# Reading an antibody interface on Blautia HPr

The target was HPr from Blautia, a small phosphate carrier of the bacterial phosphotransferase system (PTS). The site was a surface of helices bordered by strands and loops, mixing hydrophobic side chains with charged and polar ones. The binder was an antibody Fv.

Target sequence: MDRFFIELNTQERVEEYLRIMGKYEGDVKILAGDYEVDGKSVLGIFSLDLSHPVEIILYAADEEIKKRLEKFRV

Starting design: VH: EVQLQESGPSLVKPSQTLSLTCSVTGDSFNSNEISWIRKFPGNKLEYMGYILNKGQTKYHPSLKSRISITRDTSKNQHYLQLSSVTTEDTATYYCANTDLDYWGEGTLVTVSA VL: DIVLTQSPATLSVTPGDSVSLSCRASQSVLTFLHWYQQKSHESPRLLIKYADILESGIPSRFSGSGSGTDFTLSINSVETEDFGMYFCQQLSTPPLTFGGGTKLEIK

Modelled complex:
Amino acid sequence: MDRFFIELNTQERVEEYLRIMGKYEGDVKILAGDYEVDGKSVLGIFSLDLSHPVEIILYAADEEIKKRLEKFRV
Amino acid sequence: EVQLQESGPSLVKPSQTLSLTCSVTGDSFNSNEISWIRKFPGNKLEYMGYILNKGQTKYHPSLKSRISITRDTSKNQHYLQLSSVTTEDTATYYCANTDLDYWGEGTLVTVSA
Amino acid sequence: DIVLTQSPATLSVTPGDSVSLSCRASQSVLTFLHWYQQKSHESPRLLIKYADILESGIPSRFSGSGSGTDFTLSINSVETEDFGMYFCQQLSTPPLTFGGGTKLEIK
């Protein structure tokens, strides 16, 4: 299980993030304030306040996915 | 794997409320997030709305005054209510997860006098 | 609302042919576009996520391409099980909308 903060503050960053997560086989959550959503769901992610960094939790280890997410990491 | 099953009456009279249940079974990480979609005669699909993990709902604007999506998490059931139906609401109704990769079998609802 | 226009409305082919189905959006949806298959008396089945990502369990003869307003679903060497309806869906802008569908039928 890997946890870190990411910045998804534009529609283009959300698009790139979701495309990366479309290839991830594990479960993922995104946490923002009191909210918790499926990190693979575009509807869930757009329900969050994305003007600030959000916390991602990757439940299955995947170093390639983590590497691809580094550009979003804060 | 998650399974979704719609249930409810297949015939509803005009002006009544259409009420459907979506039962969720199986192992699902986010089984509390459900969408409702309908397919009209002629193969036109309409995304009706959804409910998220924290109970937030979003509805198609044309349905907003008539639609309610709710759930009972203790029963793993979700509910669709559509009030004041007309024959134009005749359709096959589906529930699905919000990623739209798991769909129920669909249930045909006919609105007829 | 974003209008998705699918063409052709009907495509008649022989098994073994390769085909392309078009979906055009009335404004940019980036790559927030999914493709579904629906056979008679079945629920829609997700084929392609986000324009070009093959859903797990879908045969590799299916592929997608495009971004912005123009998208293509390709089927390389159509099999008899592939006949049915194909729909695109945008997830960029509420309300979420579907295309009118393309019917793939045997020639």

Numbering is sequential along each chain and follows no antibody scheme. Binder residues are marked heavy or light, and all others belong to the target. Every structure and outcome here was computed, with nothing measured in the laboratory. Each candidate was compared with the working design, the best one up to that point.

## 1. Light S92L

Light Ser92, in CDR-L3, only grazed the target's Gln11. The S92L replacement boosted predicted affinity, and this candidate became the working design.

Leucine packed against Gln11 and Phe46, although heavy Thr98 and Asp99 lost some packing. A longer, nonpolar side chain probably helped by covering an aromatic surface that serine could not reach.

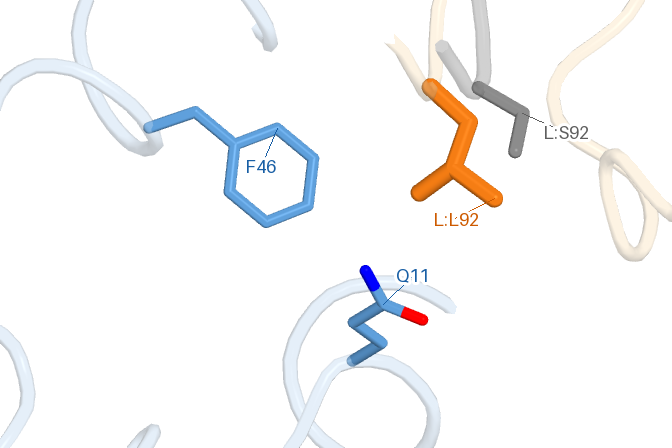
Light S92L beside target Gln11 and Phe46, with the old side chain in gray, the new one in orange and target residues in blue. Dashes in these pictures mark polar contacts in a single prediction; some don't hold up in repeat predictions, and the text doesn't count them.

## 2. Light T31Q, Y50K and L91Y

Light Thr31 hydrogen-bonded to Glu15, light Tyr50 packed on Leu18 and made a backbone hydrogen bond to Arg19, and light Leu91 touched Val42. When T31Q, Y50K and L91Y were introduced together, predicted binding declined sharply, and the candidate was dropped.

The pose shifted. Light Gln31 and Lys50 found no steady partners, while light Tyr91 still met Val42. Losing the hold on the Glu15–Arg19 helix was a plausible cause, but no single replacement could be blamed.

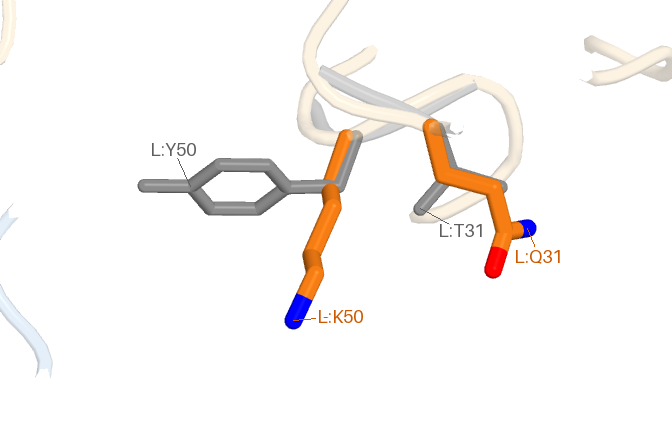
Light Y50K and T31Q, with the old binder laid onto the new pose and no target residue near enough to draw.

## 3. Light F32K

Light Phe32, in CDR-L1, lay against Val14, Glu15, Leu18, Val42 and Phe46. Carrying F32K, the modelled complex appeared far less stable, so phenylalanine stayed.

The candidate had no reliable pose from which to read contacts. Most likely, lysine could not replace a broad ring on this largely hydrophobic patch, where burying a charge would be costly even with Glu15 nearby.

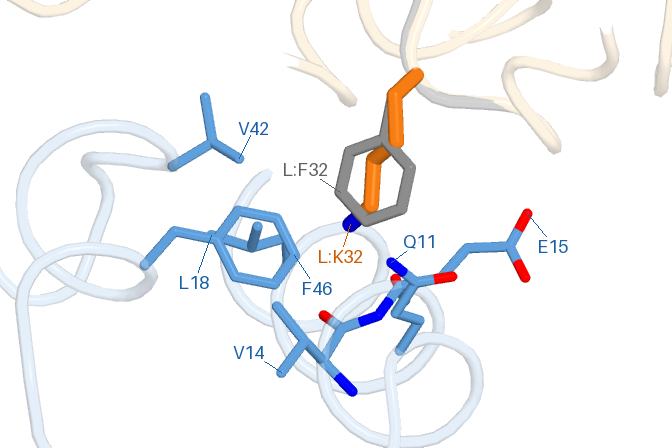
Light F32K laid onto the earlier design's pose, with target Gln11, Val14, Glu15, Leu18, Val42 and Phe46.

## 4. Light L91I

Light Leu91, in CDR-L3, packed against Val42. With L91I in place, the binder was predicted to hold the target more loosely, and leucine was retained.

Isoleucine still touched Val42, so the contacts did not explain the decline. Its branch sits closer to the backbone and may have fitted less comfortably.

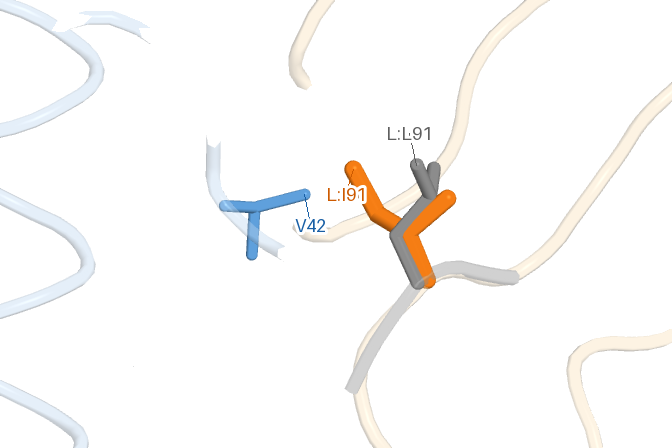
Light L91I beside target Val42.

## 5. Heavy S28D

Heavy Ser28, in CDR-H1, had no steady contact with the target. The predicted interaction was essentially unaffected by S28D, which was not carried forward.

Aspartate found no partner either, suggesting that the added charge lay outside the interface.

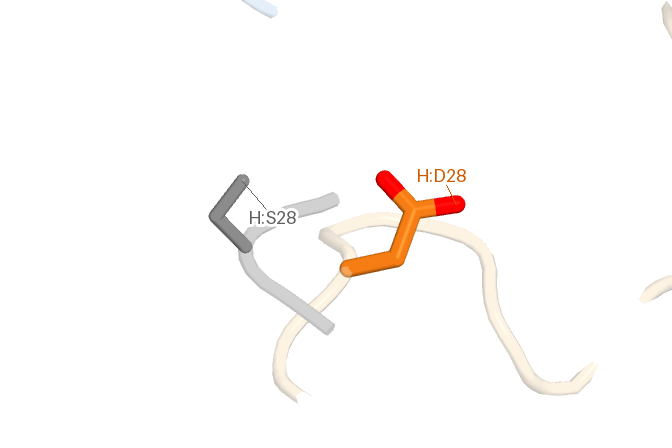
Heavy S28D, with no target residue near enough to draw.

## 6. Heavy Q56R and L100F, light L33F

Heavy Gln56 packed on Tyr35 and hydrogen-bonded to the backbone of Asp34. Neither heavy Leu100 nor light Leu33 touched the target steadily. Together, Q56R, L100F and L33F raised predicted affinity, and all three entered the working design.

Heavy Arg56 kept the Tyr35 contact and hydrogen-bonded to the side chain and backbone of Ser47. Heavy Phe100 reached Leu43, which heavy Thr98 now also touched, while light Phe33 stayed off the target. Either the polar bonds or the fuller packing might have helped; this candidate could not separate them.

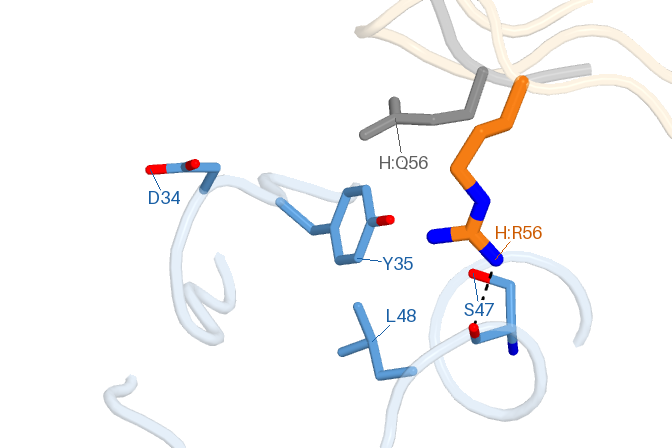
Heavy Q56R with target Asp34, Tyr35, Ser47 and Leu48.

## 7. Heavy R56N and D99A, light P95I

Heavy Arg56 engaged Tyr35 and Ser47. Heavy Asp99 packed on Lys40 and hydrogen-bonded to the Ser41 backbone, but sat near the like charge of Asp38. Light Pro95 had no steady contact. When R56N, D99A and P95I were introduced, predicted binding held steady, and the working design stood.

Heavy Asn56 kept only Tyr35, heavy Ala99 just brushed Asp38 and Lys40, and light Ile95 found no partner. The lost bonds may have mattered little, or relief from charge repulsion may have offset them.

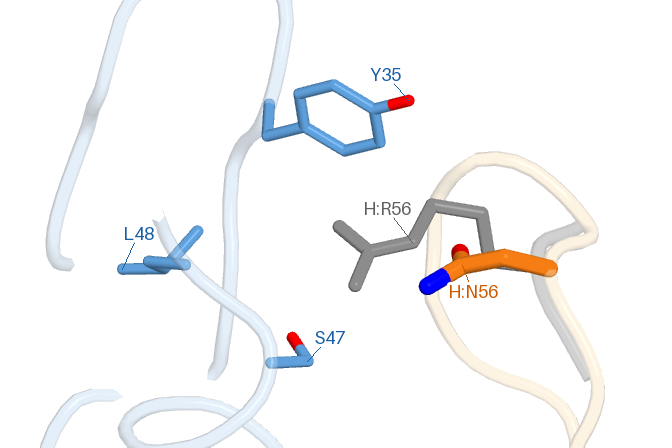
Heavy R56N with target Tyr35, Ser47 and Leu48.

## 8. Heavy R56A

Heavy Arg56, in CDR-H2, packed on Tyr35 and hydrogen-bonded to Ser47. Carrying R56A alone, the modelled complex appeared about as stable as the working design, which kept its arginine.

Alanine made no steady contact, so the arginine's bonds apparently added little. The gain in candidate 6 therefore probably came from one or both phenylalanines, though neither was tested alone.

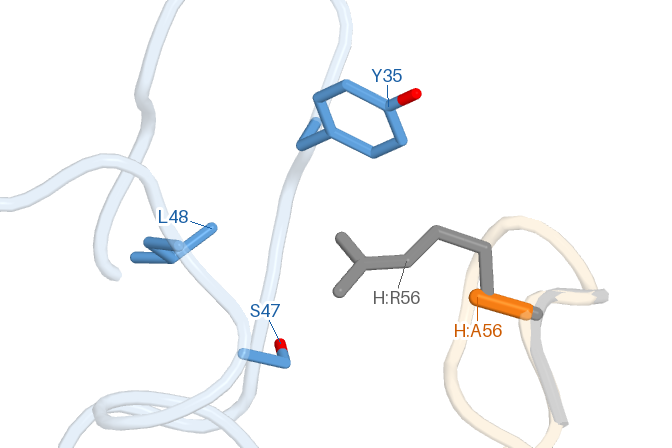
Heavy R56A with target Tyr35, Ser47 and Leu48.

## 9. Heavy T98L

Heavy Thr98, in CDR-H3, hydrogen-bonded to Ser41 and packed on Leu43. Once T98L was made, the binder was predicted to grip more loosely, and the replacement was set aside.

Leucine met Ser41 through packing and a backbone hydrogen bond, but missed Leu43, and heavy Leu52 lost Gly44. Threonine's compact shape and hydroxyl seemed to suit this spot better than extra hydrophobic bulk.

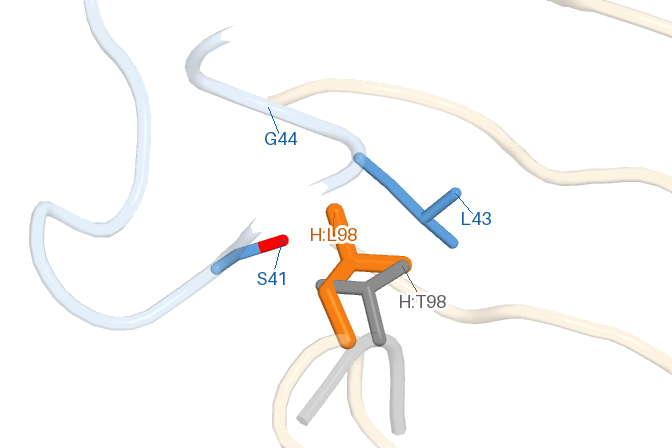
Heavy T98L with target Ser41, Leu43 and Gly44.

## 10. Heavy E33K

Heavy Glu33, in CDR-H1, packed on Val37 and hydrogen-bonded to the backbone of Asp38, close to that residue's negative charge. The predicted interaction suffered badly with E33K, and glutamate stayed.

Lysine formed a salt bridge with Asp38, but the backbone bond and Val37 packing disappeared, as did the hydrogen bond from heavy Asn30 to Asp38. A carboxylate can accept a hydrogen bond from a backbone NH, whereas lysine's amino group cannot. That arrangement was probably worth more than pairing opposite charges.

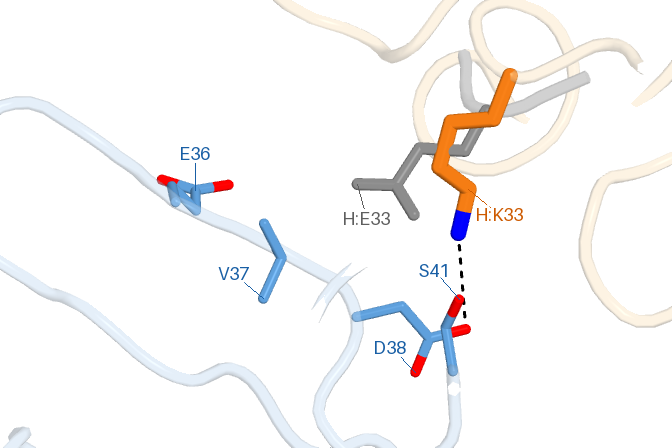
Heavy E33K with target Glu36, Val37, Asp38 and Ser41.

## 11. Heavy F29Y and E33Y, light D52E

Heavy Phe29 packed on Asp27, Lys29 and Tyr59, heavy Glu33 held Val37 and the Asp38 backbone, and light Asp52 formed a salt bridge with Arg19. Combining F29Y, E33Y and D52E compromised predicted affinity, and none was kept.

Heavy Tyr29 lost steady contact. Heavy Tyr33 packed on Val37 and Asp38 but hydrogen-bonded to the Glu36 backbone instead, while light Glu52 preserved the salt bridge. Losing the Asp38 backbone bond again accompanied a decline, although the other replacements could have contributed.

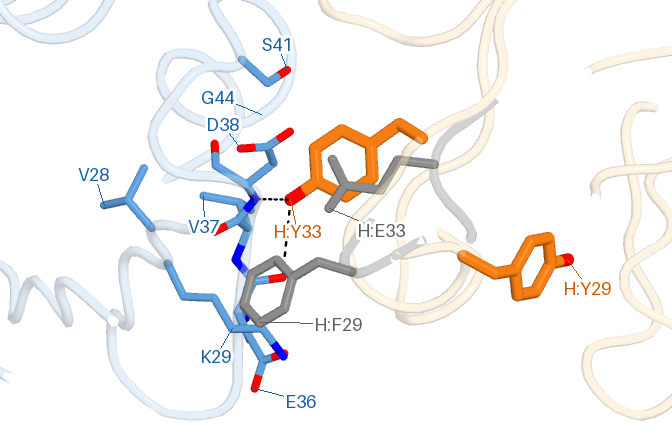
Heavy E33Y and F29Y with target Val28, Lys29, Glu36, Val37, Asp38, Ser41 and Gly44.

## 12. Heavy R56T

Heavy Arg56 still reached Tyr35 and Ser47. When R56T was introduced, predicted binding stayed about level, leaving the working design unchanged.

Threonine only skimmed Tyr35. Like the alanine and asparagine candidates, it suggested that the Ser47 bonds were dispensable.

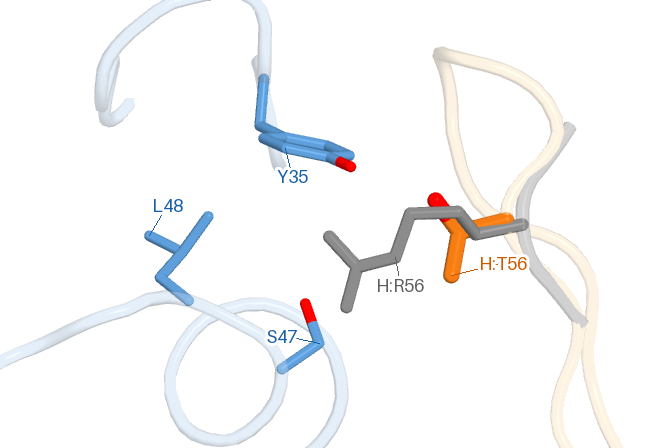
Heavy R56T with target Tyr35, Ser47 and Leu48.

## 13. Heavy D99Q

Heavy Asp99, in CDR-H3, touched Lys40 and the Ser41 backbone while lying close to Asp38. Carrying D99Q, the modelled complex appeared more stable, and this became the working design.

Glutamine gave up the Ser41 bond but hydrogen-bonded to Asp38 and packed on both Asp38 and Lys40. Its neutral amide probably turned a repulsion into an attraction. Alanine in candidate 7 had also removed the charge, but could offer no such bond.

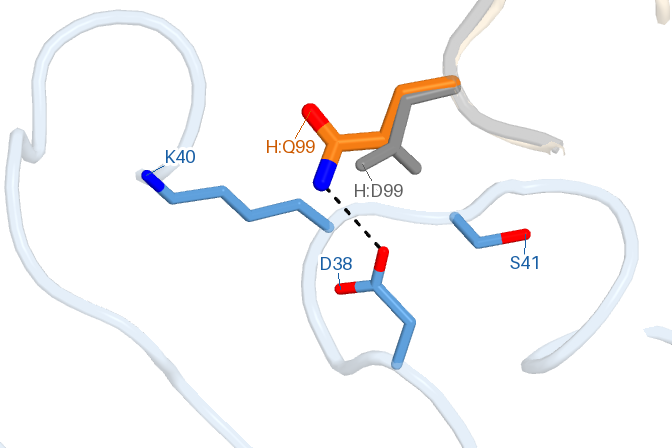
Heavy D99Q with target Asp38, Lys40 and Ser41.

## 14. Heavy F29T and Q99R, light Y50K

Heavy Phe29 rested on Lys29, heavy Gln99 engaged Asp38 and Lys40, and light Tyr50 lay against Leu18 and Arg19. With F29T, Q99R and Y50K together, the binder was predicted to hold more loosely, and the candidate was dropped.

Heavy Thr29 hydrogen-bonded to Asp27 and Lys29. Heavy Arg99 formed a salt bridge with Asp38 but approached the like charge of Lys40. Light Lys50 kept Leu18 and the backbone bond to Arg19, yet no longer packed on Arg19. Repulsion or the loss of either aromatic ring could have been responsible.

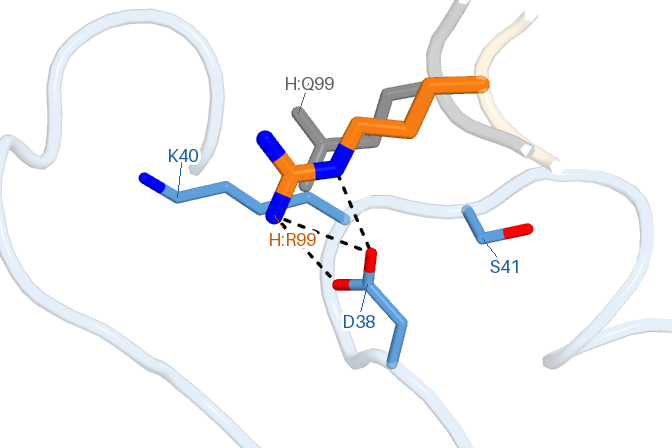
Heavy Q99R with target Asp38, Lys40 and Ser41.

## 15. Light L96I

Light Leu96, in CDR-L3, packed against Leu43. The predicted interaction was little changed by L96I, and leucine remained.

Isoleucine kept the Leu43 contact, and heavy Asn53 lost Glu36 without evident cost. This position seemed less particular about branching than light position 91.

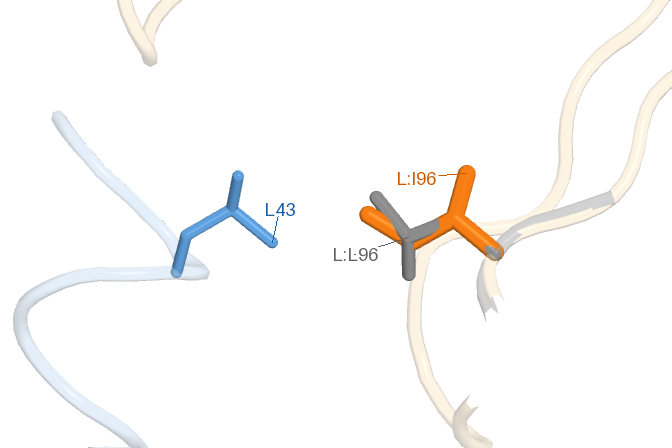
Light L96I beside target Leu43.

## What the target wants from a binder

The best design was candidate 13, which carried light L33F and S92L with heavy Q56R, D99Q and L100F. Its modelled interface was confident, and its predicted binding was far better than at the start.

Final design: VH: EVQLQESGPSLVKPSQTLSLTCSVTGDSFNSNEISWIRKFPGNKLEYMGYILNKGRTKYHPSLKSRISITRDTSKNQHYLQLSSVTTEDTATYYCANTQFDYWGEGTLVTVSA VL: DIVLTQSPATLSVTPGDSVSLSCRASQSVLTFFHWYQQKSHESPRLLIKYADILESGIPSRFSGSGSGTDFTLSINSVETEDFGMYFCQQLLTPPLTFGGGTKLEIK

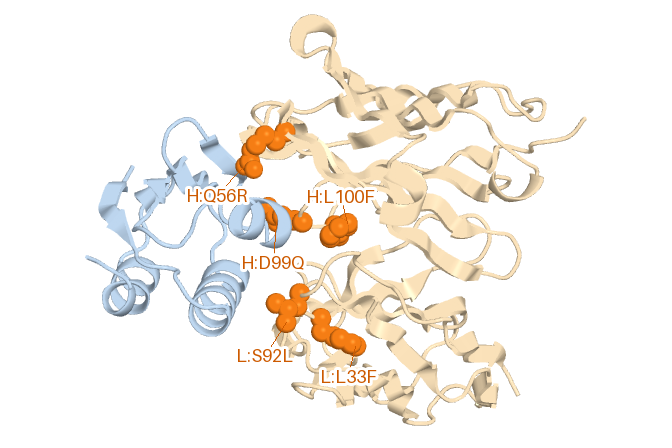
The whole final complex, with the target in pale blue, the binder in pale orange and side chains that differ from the start as orange spheres.

The predictions favored nonpolar cover over the target's Val14, Val42 and Phe46, supplied by light Phe32, Leu91 and Leu92. The neighboring Leu43 was surrounded by heavy Tyr47, Tyr50, Thr98 and Phe100, and by leucine or isoleucine at light 96. They also favored keeping light Thr31 and Tyr50 against the Glu15–Arg19 helix, though these were only changed alongside other residues.

Around the target's Asp38 and Ser41, well-placed hydrogen bonds were preferred: heavy Glu33 to the Asp38 backbone, neutral heavy Gln99 to Asp38, and compact heavy Thr98 to Ser41. Heavy positions 28 and 56 tolerated the replacements tried.

The predictions argued against lysine at light 32, isoleucine at light 91 and leucine at heavy 98. They also discouraged adding positive charge simply to pair with Asp38, since both candidates that gained that salt bridge were predicted to bind less well.